The target was a DUF6916 family protein from Spartinivicinus: MLATLTHQDFNKEINTPFIIKTNKSELILELAEVKVLRKAQGENQRDQFSLLFKGDAECFLPQQIYQLNHEIMGELSLFLVPVGRDHQSDHIQEGAYLYEAVFT

The starting nanobody, numbered sequentially along its chain, was: QVQLVESGGGLVQAGDSLRLACAASGITGTIRNVGWFRQAPGKEREYIARIYWLGGITYYADSVKGRYTISRDNAKNTAYLQMNSLKPEDTANYYCAARVLEPDSEYGVTSTYWGQGTQVTVSS

The predicted pose of the binder on its target:
């Protein structure tokens, strides 16, 4: 499943919520950016890309695999890496934790 | 051209309720979400609530959780913020912002549009 997803599949879902359910709560990750890292070098390879997710400013997610649920894309198992905090003031709550998932 | 217009602000007493509306016009793309923000005099802008069009999922900042409810009317391209049990600390200029996925974009281009704000003043 993950091996067949492309950056175009995720481009359709920019600024939509991906939900991590825990025993105690639902955590919202907003897909903020899809970035192409490297163009495919053969017909049987996909472009390498990354996803940037914006989370809550007060709930930190450590680096691990998470099950994300999305209304359109269904359930996804993504390895999320914390990459800092969002200090842009144009949209999202200040200081939101940022997470990256890389697709190779 | 896209415009966001906030309405429903005013002067109220502590404990009162108000309902703000954020009406979007000129939309040619797809609204992805609408957020509400507020800025009190001398303070930085505070993100307080958001509603996602996909699935109707909502977020609330702790400062307003339990007192504010965000909702939407897709047919009117409008988001609403119901504010209950208002306190003097809620006095602020309230803004909405919309994330819109632009049409004809194979790259998933989105734009953010801001309203000009509506003042809410809560007296004791």
């Amino acid at each position: 499943m993950l091996a067949t997803l492309t950056h175009q599949d995720f481009n359709k879902e920019i600024n939509t919520p991906f939900i991590i359910k825990t025993n105690k709560s639902e955590l919202i990750l907003e897909l903020a950016e899809v970035k192409v890292l490297r163009k495919a070098q053969g017909e049987n390879q996909r472009d390498q890309f990354s996803l940037l997710f914006k989370g809550d400013a007060e709930c930190f997610l450590p680096q691990q695999i998470y099950q994300l649920n999305h209304e359109i894309m269904g359930e996804l198992s993504l390895f999320l890496v914390p990459v800092g905090r969002d200090h842009q003031s144009d949209h999202i709550q200040e200081g939101a934790y940022l997470y990256e998932a890389v697709f190779t | 051209q896209v415009q966001l217009v906030e309405s429903g602000g005013g002067l109220v007493q502590a404990g009162d309720s108000l309902r703000l509306a954020c009406a979007a016009s000129g939309i040619t793309g797809t609204i992805r979400n609408v957020g509400w923000f507020r800025q009190a005099p001398g303070k930085e802008r505070e993100y307080i609530a958001r509603i996602y069009w996909l699935g109707g999922i909502t977020y609330y900042a702790d400062s307003v959780k339990g007192r504010y409810t965000i909702s939407r009317d897709n047919a009117k391209n409008t988001a609403y913020l119901q504010m209950n049990s208002l306190k003097p600390e809620d006095t602020a200029n309230y803004y909405c912002a919309a994330r819109v996925l632009e049409p004809d974009s194979e790259y998933g281009v989105t734009s953010t549009y801001w309203g000009q704000g509506t003042q809410v003043t809560v007296s004791s």

All effects on binding described here were estimated from modeled structures, and none was tested by experiment.

Trial 1 made the binder edits N33Q and R99N. N33, in CDR1, hydrogen-bonded to the backbone of target N15, while R99, in CDR3, rested against N15 near the like charge of target K54. The pair was predicted to destabilize the complex. Q33 kept the backbone bond and added one to target E30, N99 still touched N15, and binder F37 reached target I92. These contacts did not explain the loss, and the starting design remained the parent sequence.

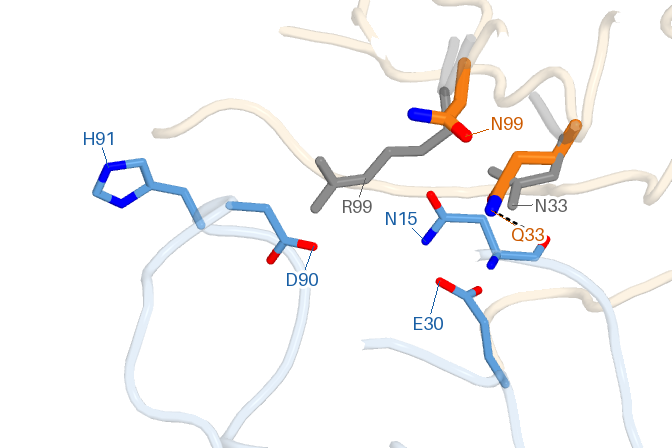
Binder edits R99N and N33Q, with old side chains in gray, new ones in orange, and target N15, E30, D90 and H91 in blue. In every panel, a dashed line is a polar contact in that particular model; the text counts only contacts that most of the models share.

Trial 2 combined R50G with R99I. R50, in CDR2, only grazed target E30 and H91, and R99 lay against target N15. This time the predicted destabilization was large. The variant could not be placed reliably on the target. Losing both positive charges may have mattered beside an acidic surface, though the effects of the edits could not be separated.

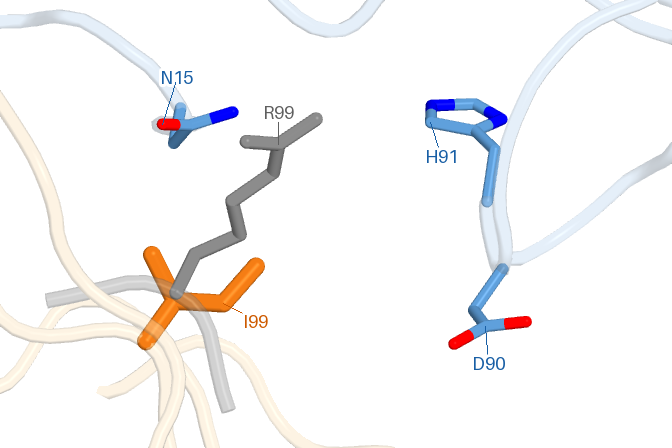
R99I shown with target N15, D90 and H91.

Trial 3 paired L54V with R99F. The CDR2 leucine nestled among target T16, E71 and I72, and the arginine contacted target N15. These edits were predicted to destabilize the complex severely. No dependable binding pose emerged. Valine is shorter than leucine and phenylalanine lacks arginine's charge and hydrogen-bond donors, so either could have been responsible.

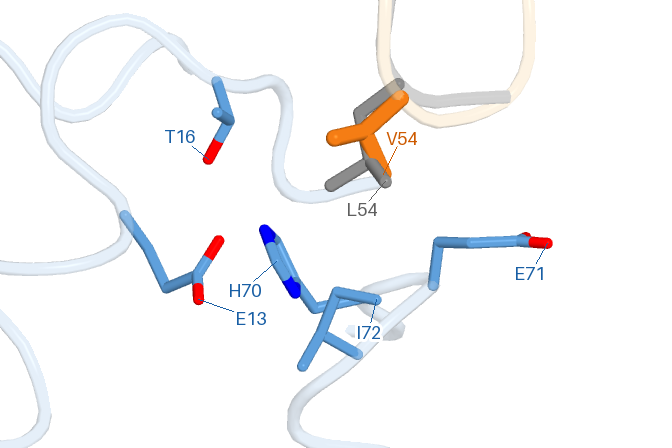
L54V among target E13, T16, H70, E71 and I72.

Trial 4 tested I57F, at a CDR2 position that lay on the hydrophobic patch of target P17, I19 and I28. The predicted stability of the complex hardly changed, and the edit was not kept. F57 touched P17 and I19 but no longer I28, while binder R32 gained contact with target T16 and lost its salt bridge to target E13. The patch apparently accepted a ring without rewarding the extra bulk.

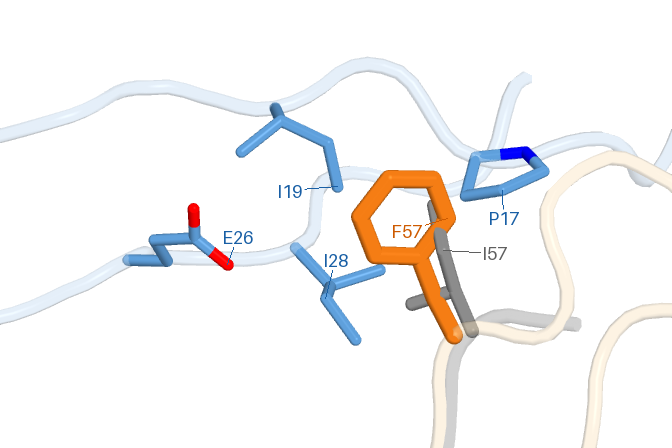
I57F beside target P17, I19, E26 and I28.

Trial 5 introduced G55A in CDR2 and E102N in CDR3, where neither original residue had a lasting contact with the target. Together they were predicted to destabilize the complex greatly. The model offered no reliable pose, and direct contacts gave no explanation. One possibility is that glycine, which can adopt backbone angles unfavorable for alanine, helped shape the turn presenting binder L54.

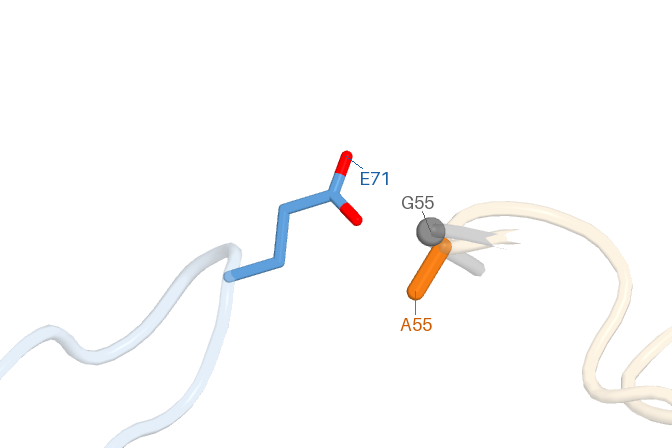
Binder G55A shown with target E71.

Trial 6 made L54D alone, replacing the leucine that sat against target T16, E71 and I72. The edit was predicted to destabilize the complex. D54 kept only a marginal contact with E71. The likely cost was the loss of nonpolar packing, perhaps compounded by putting a carboxylate next to a glutamate.

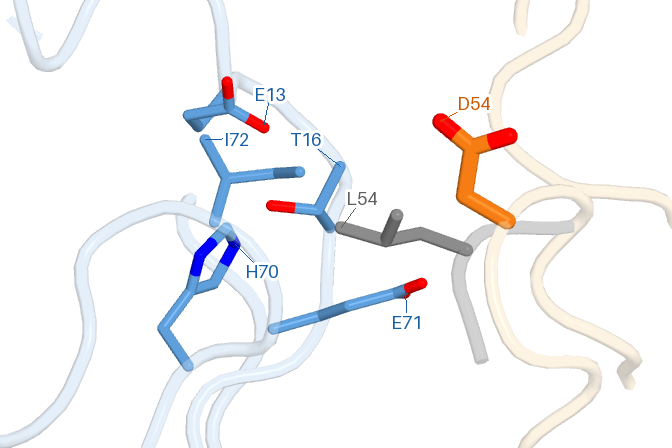
L54D with target E13, T16, H70, E71 and I72.

Trial 7, I57V, removed one carbon from the side chain covering target P17, I19 and I28. It was predicted to stabilize the complex, and this variant became the parent sequence. V57 kept P17 and I28 and gave up I19, so added contact was not the explanation. Since phenylalanine had been neutral, a plausible reading is that the patch tolerated several hydrophobic shapes but let the loop settle best with a compact one.

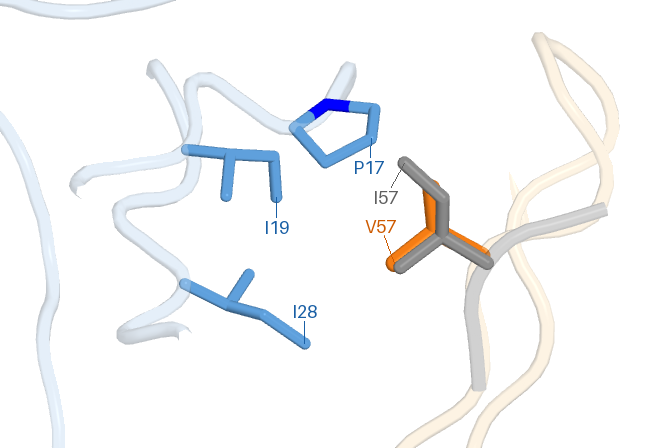
I57V next to target P17, I19 and I28.

Trial 8 combined Y59H with R99G. In the new parent sequence, Y59 of CDR2 skimmed target I28, D56 and Q93. R99, still near target K54, touched target N15, hydrogen-bonded to H91 and formed a salt bridge with D90. The prediction was a destabilized complex. H59 rested on I28, but G99 had no persistent partner. Losing the arginine's polar interactions seemed the likelier cause, although the trial did not isolate it.

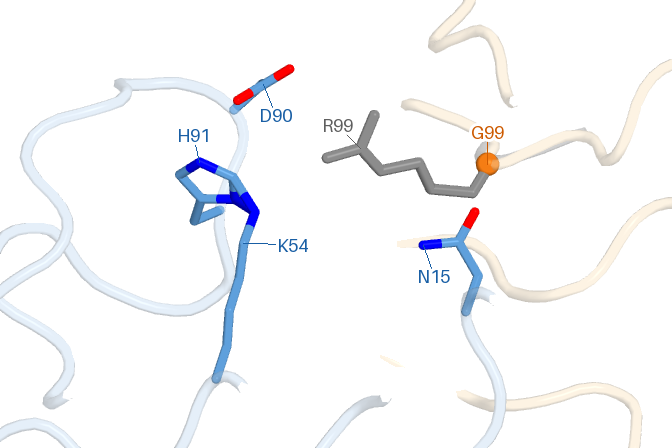
R99G with target N15, K54, D90 and H91.

Trial 9 made R50M and L54T. R50 lay against target H91 and hydrogen-bonded to its backbone, and L54 contacted target T16, E71 and I72. A large destabilization was predicted. M50 touched target I92 instead, and T54 lost I72. Binder G55 and Y59 picked up contacts, but binder N33 lost its bond to target N15 and binder Y47 left target Q93. Such scattered changes suggested that the whole nanobody had shifted.

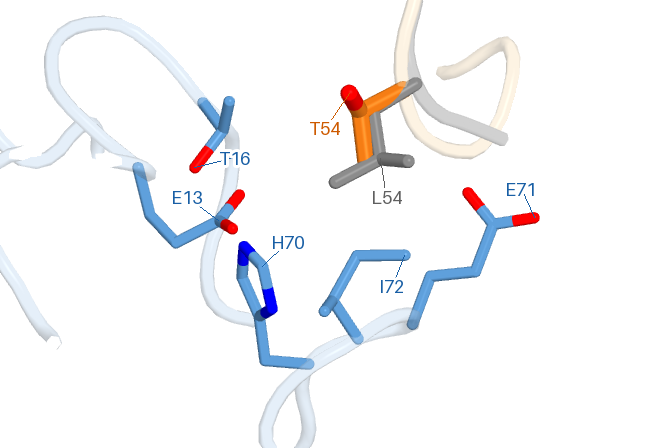
L54T among target E13, T16, H70, E71 and I72.

Trial 10 brought together T30S in CDR1 and Y107H in CDR3. T30 had no regular contact with the target, and Y107 only brushed target N11. The pair was predicted to stabilize the complex, and both edits joined I57V in the parent sequence. S30 and H107 remained as peripheral as their predecessors, while binder L101 gained contact with target K12. The benefit may have come indirectly through loop shape, and it could not be assigned to either edit.

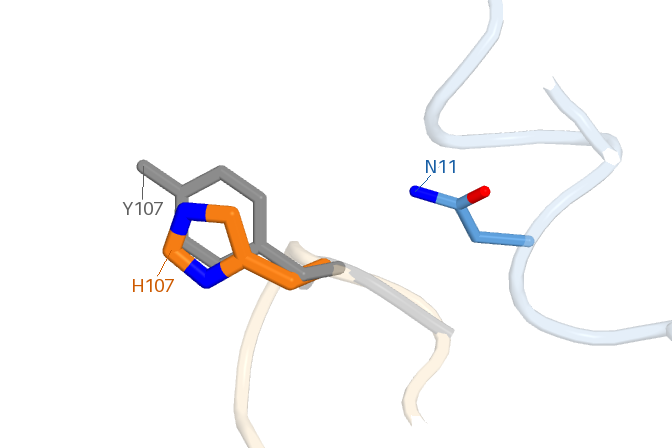
Y107H shown with target N11.

Trial 11 tested L54Y, with the leucine now surrounded by target T16, H70, E71 and I72. This single edit was predicted to destabilize the complex strongly. Y54 made only glancing contact with E71. The hollow was probably too tight for a rigid aromatic ring. Taken with the aspartate result, this suggested that both size and nonpolar character mattered here.

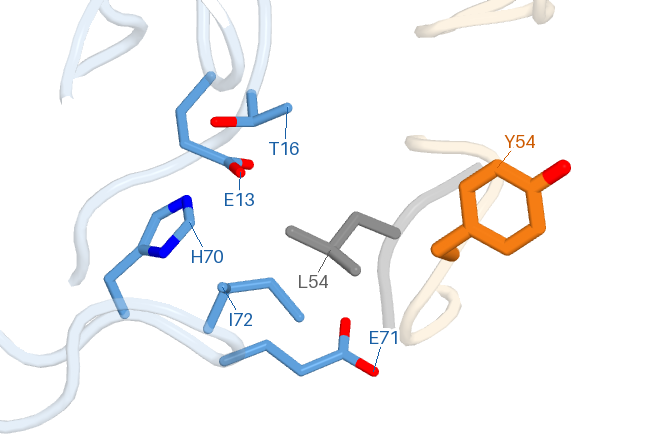
L54Y with target E13, T16, H70, E71 and I72.

Trial 12 paired R32G with L54K. R32, in CDR1, hydrogen-bonded to the backbone of target K12 and leaned on N15, while L54 filled its hollow between target T16 and I72. The complex was predicted to be heavily destabilized. Binder G32 scarcely reached target N15, and the new lysine only grazed target E13. Glycine had no side chain to donate a hydrogen bond, and lysine apparently could not replace leucine's packing despite the nearby acids, so both may have contributed.

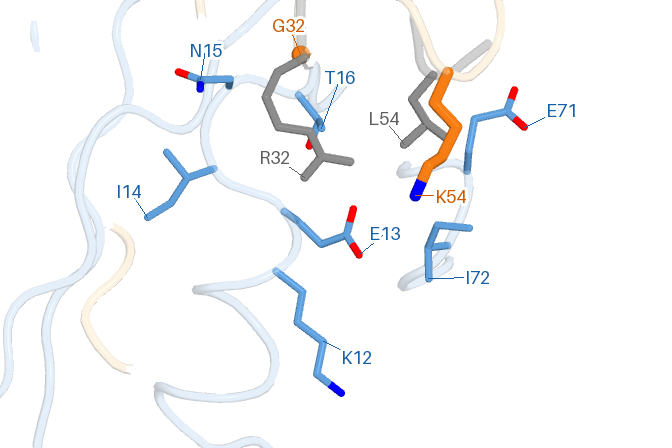
L54K and R32G with target K12 through T16, E71 and I72.

Trial 13 made R32K and T110D. R32 engaged target N15 and the K12 backbone, and T110, in CDR3, rested on target I14. These edits were predicted to destabilize the complex. K32 bonded to the backbones of K12 and I14, D110 bonded to N15, and binder V57 and Y59 gained contacts. However, binder L101 left target K12, and the backbone of binder E106 lost its hydrogen bond to target N11. The loosening of CDR3 may have outweighed the gains.

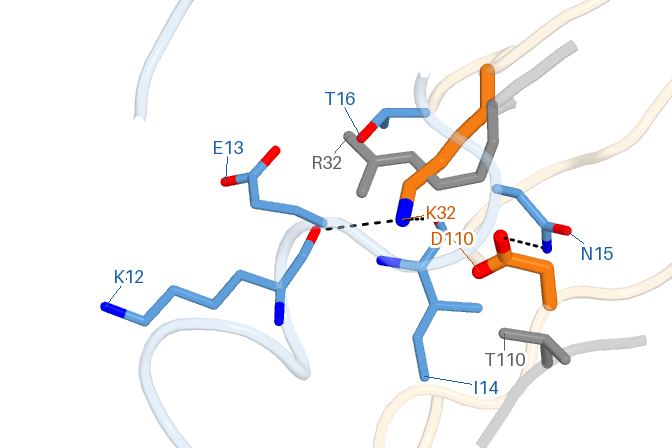
R32K and T110D beside target K12, E13, I14, N15 and T16.

Trial 14 changed CDR3 with L101E and G108S. L101 lay against target K12, and G108 lightly touched target N11 and I14. Destabilization of the complex was the predicted result. S108 bonded to the N11 backbone and contacted I14, but E101 found no steady partner. Among other shifts, binder T110 traded target I14 for N15, and binder E106 again lost its bond to N11. The new polar contacts seemingly did not repay the lost packing and the disturbance to the loop.

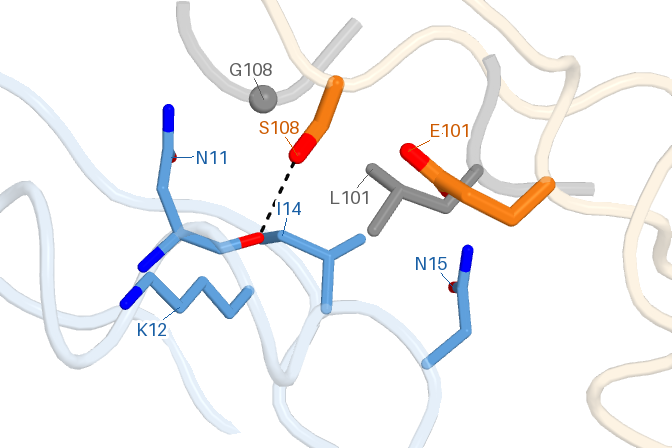
G108S and L101E with target N11, K12, I14 and N15.

Trial 15 tested Y59K, replacing a tyrosine in loose contact with target I28, D56 and Q93. It was predicted to leave the complex about as stable as before, so the parent sequence stayed. K59 lay along I28 and hydrogen-bonded to the backbone of target G55, without forming a salt bridge to D56. The position probably sat at the rim, where competition from water makes polar contacts worth little.

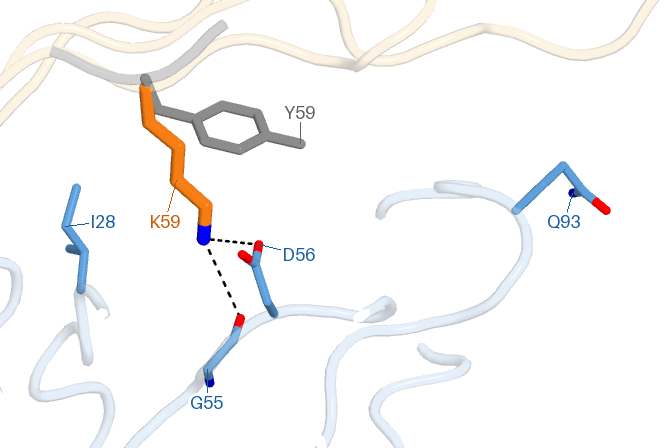
Y59K near target I28, G55, D56 and Q93.

Trial 16 combined Y52W with T110S. Y52, in CDR2, spread across target N15, T16, P17, I28 and E30 and hydrogen-bonded to E30, while T110 touched target I14. The combination was predicted to stabilize the complex, and both edits entered the parent sequence. W52 kept the E30 bond and all its neighbors except N15, which now bonded to S110. Binder N33 and R99 also reached target E30 and binder V57 regained target I19, although binder Y47 and L101 lost target Q93 and K12, respectively. Tryptophan offers a broader ring while still donating a hydrogen bond, which may have tightened the center, but serine could also have supplied the benefit.

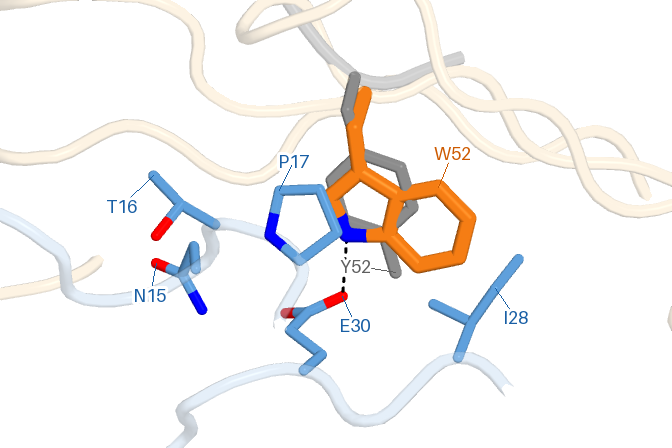
Y52W with target N15, T16, P17, I28 and E30.

Trial 17 made Y59F and G108V. Y59 had faint contact with target I28 and D56, as did G108 with target N11 and I14. No appreciable change in stability was predicted, and neither edit was kept. F59 stayed peripheral, while V108 settled against N11 and I14 and binder E106 lost its backbone bond to N11. The gain and loss may have canceled, and the tyrosine hydroxyl appeared dispensable.

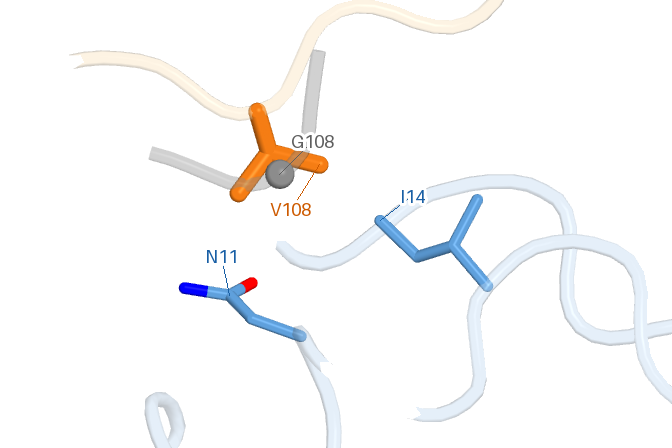
G108V beside target N11 and I14.

Trial 18 paired R50N with R99L. Both arginines now formed salt bridges with target E94, and R99 also bridged to target E30 and touched N15. The edits were predicted to destabilize the complex by a wide margin. No trustworthy pose remained. As in trial 2, removing both positive charges probably left the target's acidic side chains without partners.

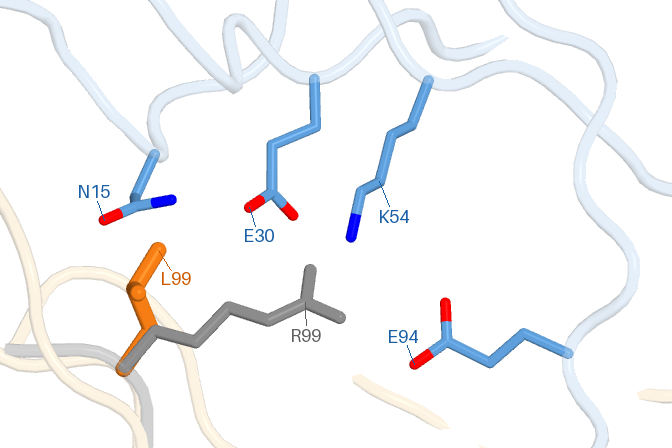
R99L, with the variant overlaid on the parent sequence's pose, shown with target N15, E30, K54 and E94.

Trial 19 introduced E102D and S105D in CDR3. E102 made no consistent contact, and S105 just reached target N11. The pair was predicted neither to stabilize nor to destabilize the complex noticeably, and it was not carried forward. Neither aspartate engaged the target, while binder L101 gained target I14 and binder V57 lost target I19. Both edited positions probably faced solvent.

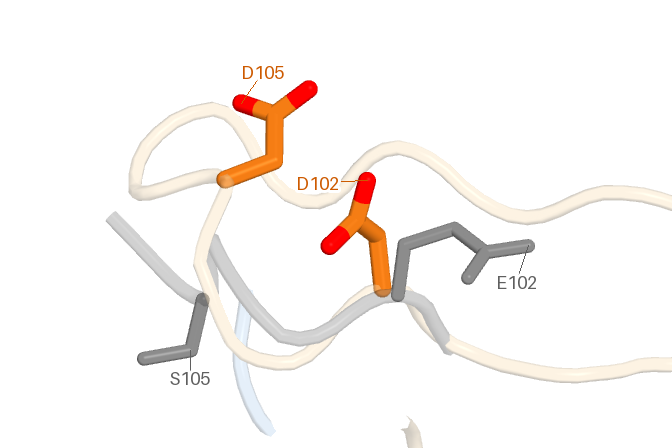
S105D and E102D, with the old binder overlaid on the new pose and no target residue near enough to be drawn.

The best design overall came from trial 16 and carried T30S, Y52W, I57V, Y107H and T110S. Its interface was modeled with confidence, and together the edits were predicted to stabilize the complex greatly relative to the start.

Its sequence was: QVQLVESGGGLVQAGDSLRLACAASGITGSIRNVGWFRQAPGKEREYIARIWWLGGVTYYADSVKGRYTISRDNAKNTAYLQMNSLKPEDTANYYCAARVLEPDSEHGVSSTYWGQGTQVTVSS

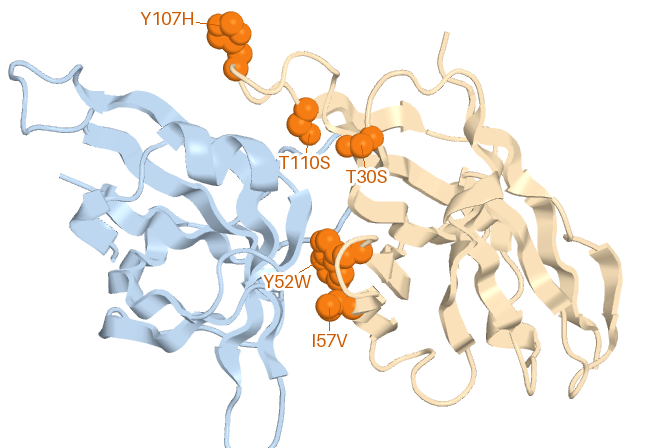
The whole final complex, with the target in pale blue, the binder in pale orange, and side chains that differ from the start as orange spheres.

Against this target, the predictions favored a closely fitted hydrophobic CDR2. That meant leucine at binder position 54 for the hollow formed by target T16, H70, E71 and I72, and a compact valine at binder 57 over target P17, I19 and I28. At binder 52, it meant an aromatic residue able to hydrogen-bond to target E30, with tryptophan favored when it came with serine at binder 110.

Around that core, the predictions favored polar contacts along the target's N11 to N15 stretch, made by binder R32, N33, S110 and the backbone of E106. They also favored keeping arginines at binder 50 and 99, facing target E94 and, for R99, also E30. Every variant lacking R99 fared worse despite the nearby target K54, though each carried a second edit. Binder position 59 accepted other side chains, and 102 and 105 accepted aspartate, all without gain.

The predictions argued against charged, shorter or aromatic replacements for binder L54, and against stripping out the interface arginines. On weaker evidence from paired edits, they also favored leaving binder G55 and L101 alone. An extra hydrogen bond was not enough to justify an edit, since several variants gained one and were still predicted to form a less stable complex.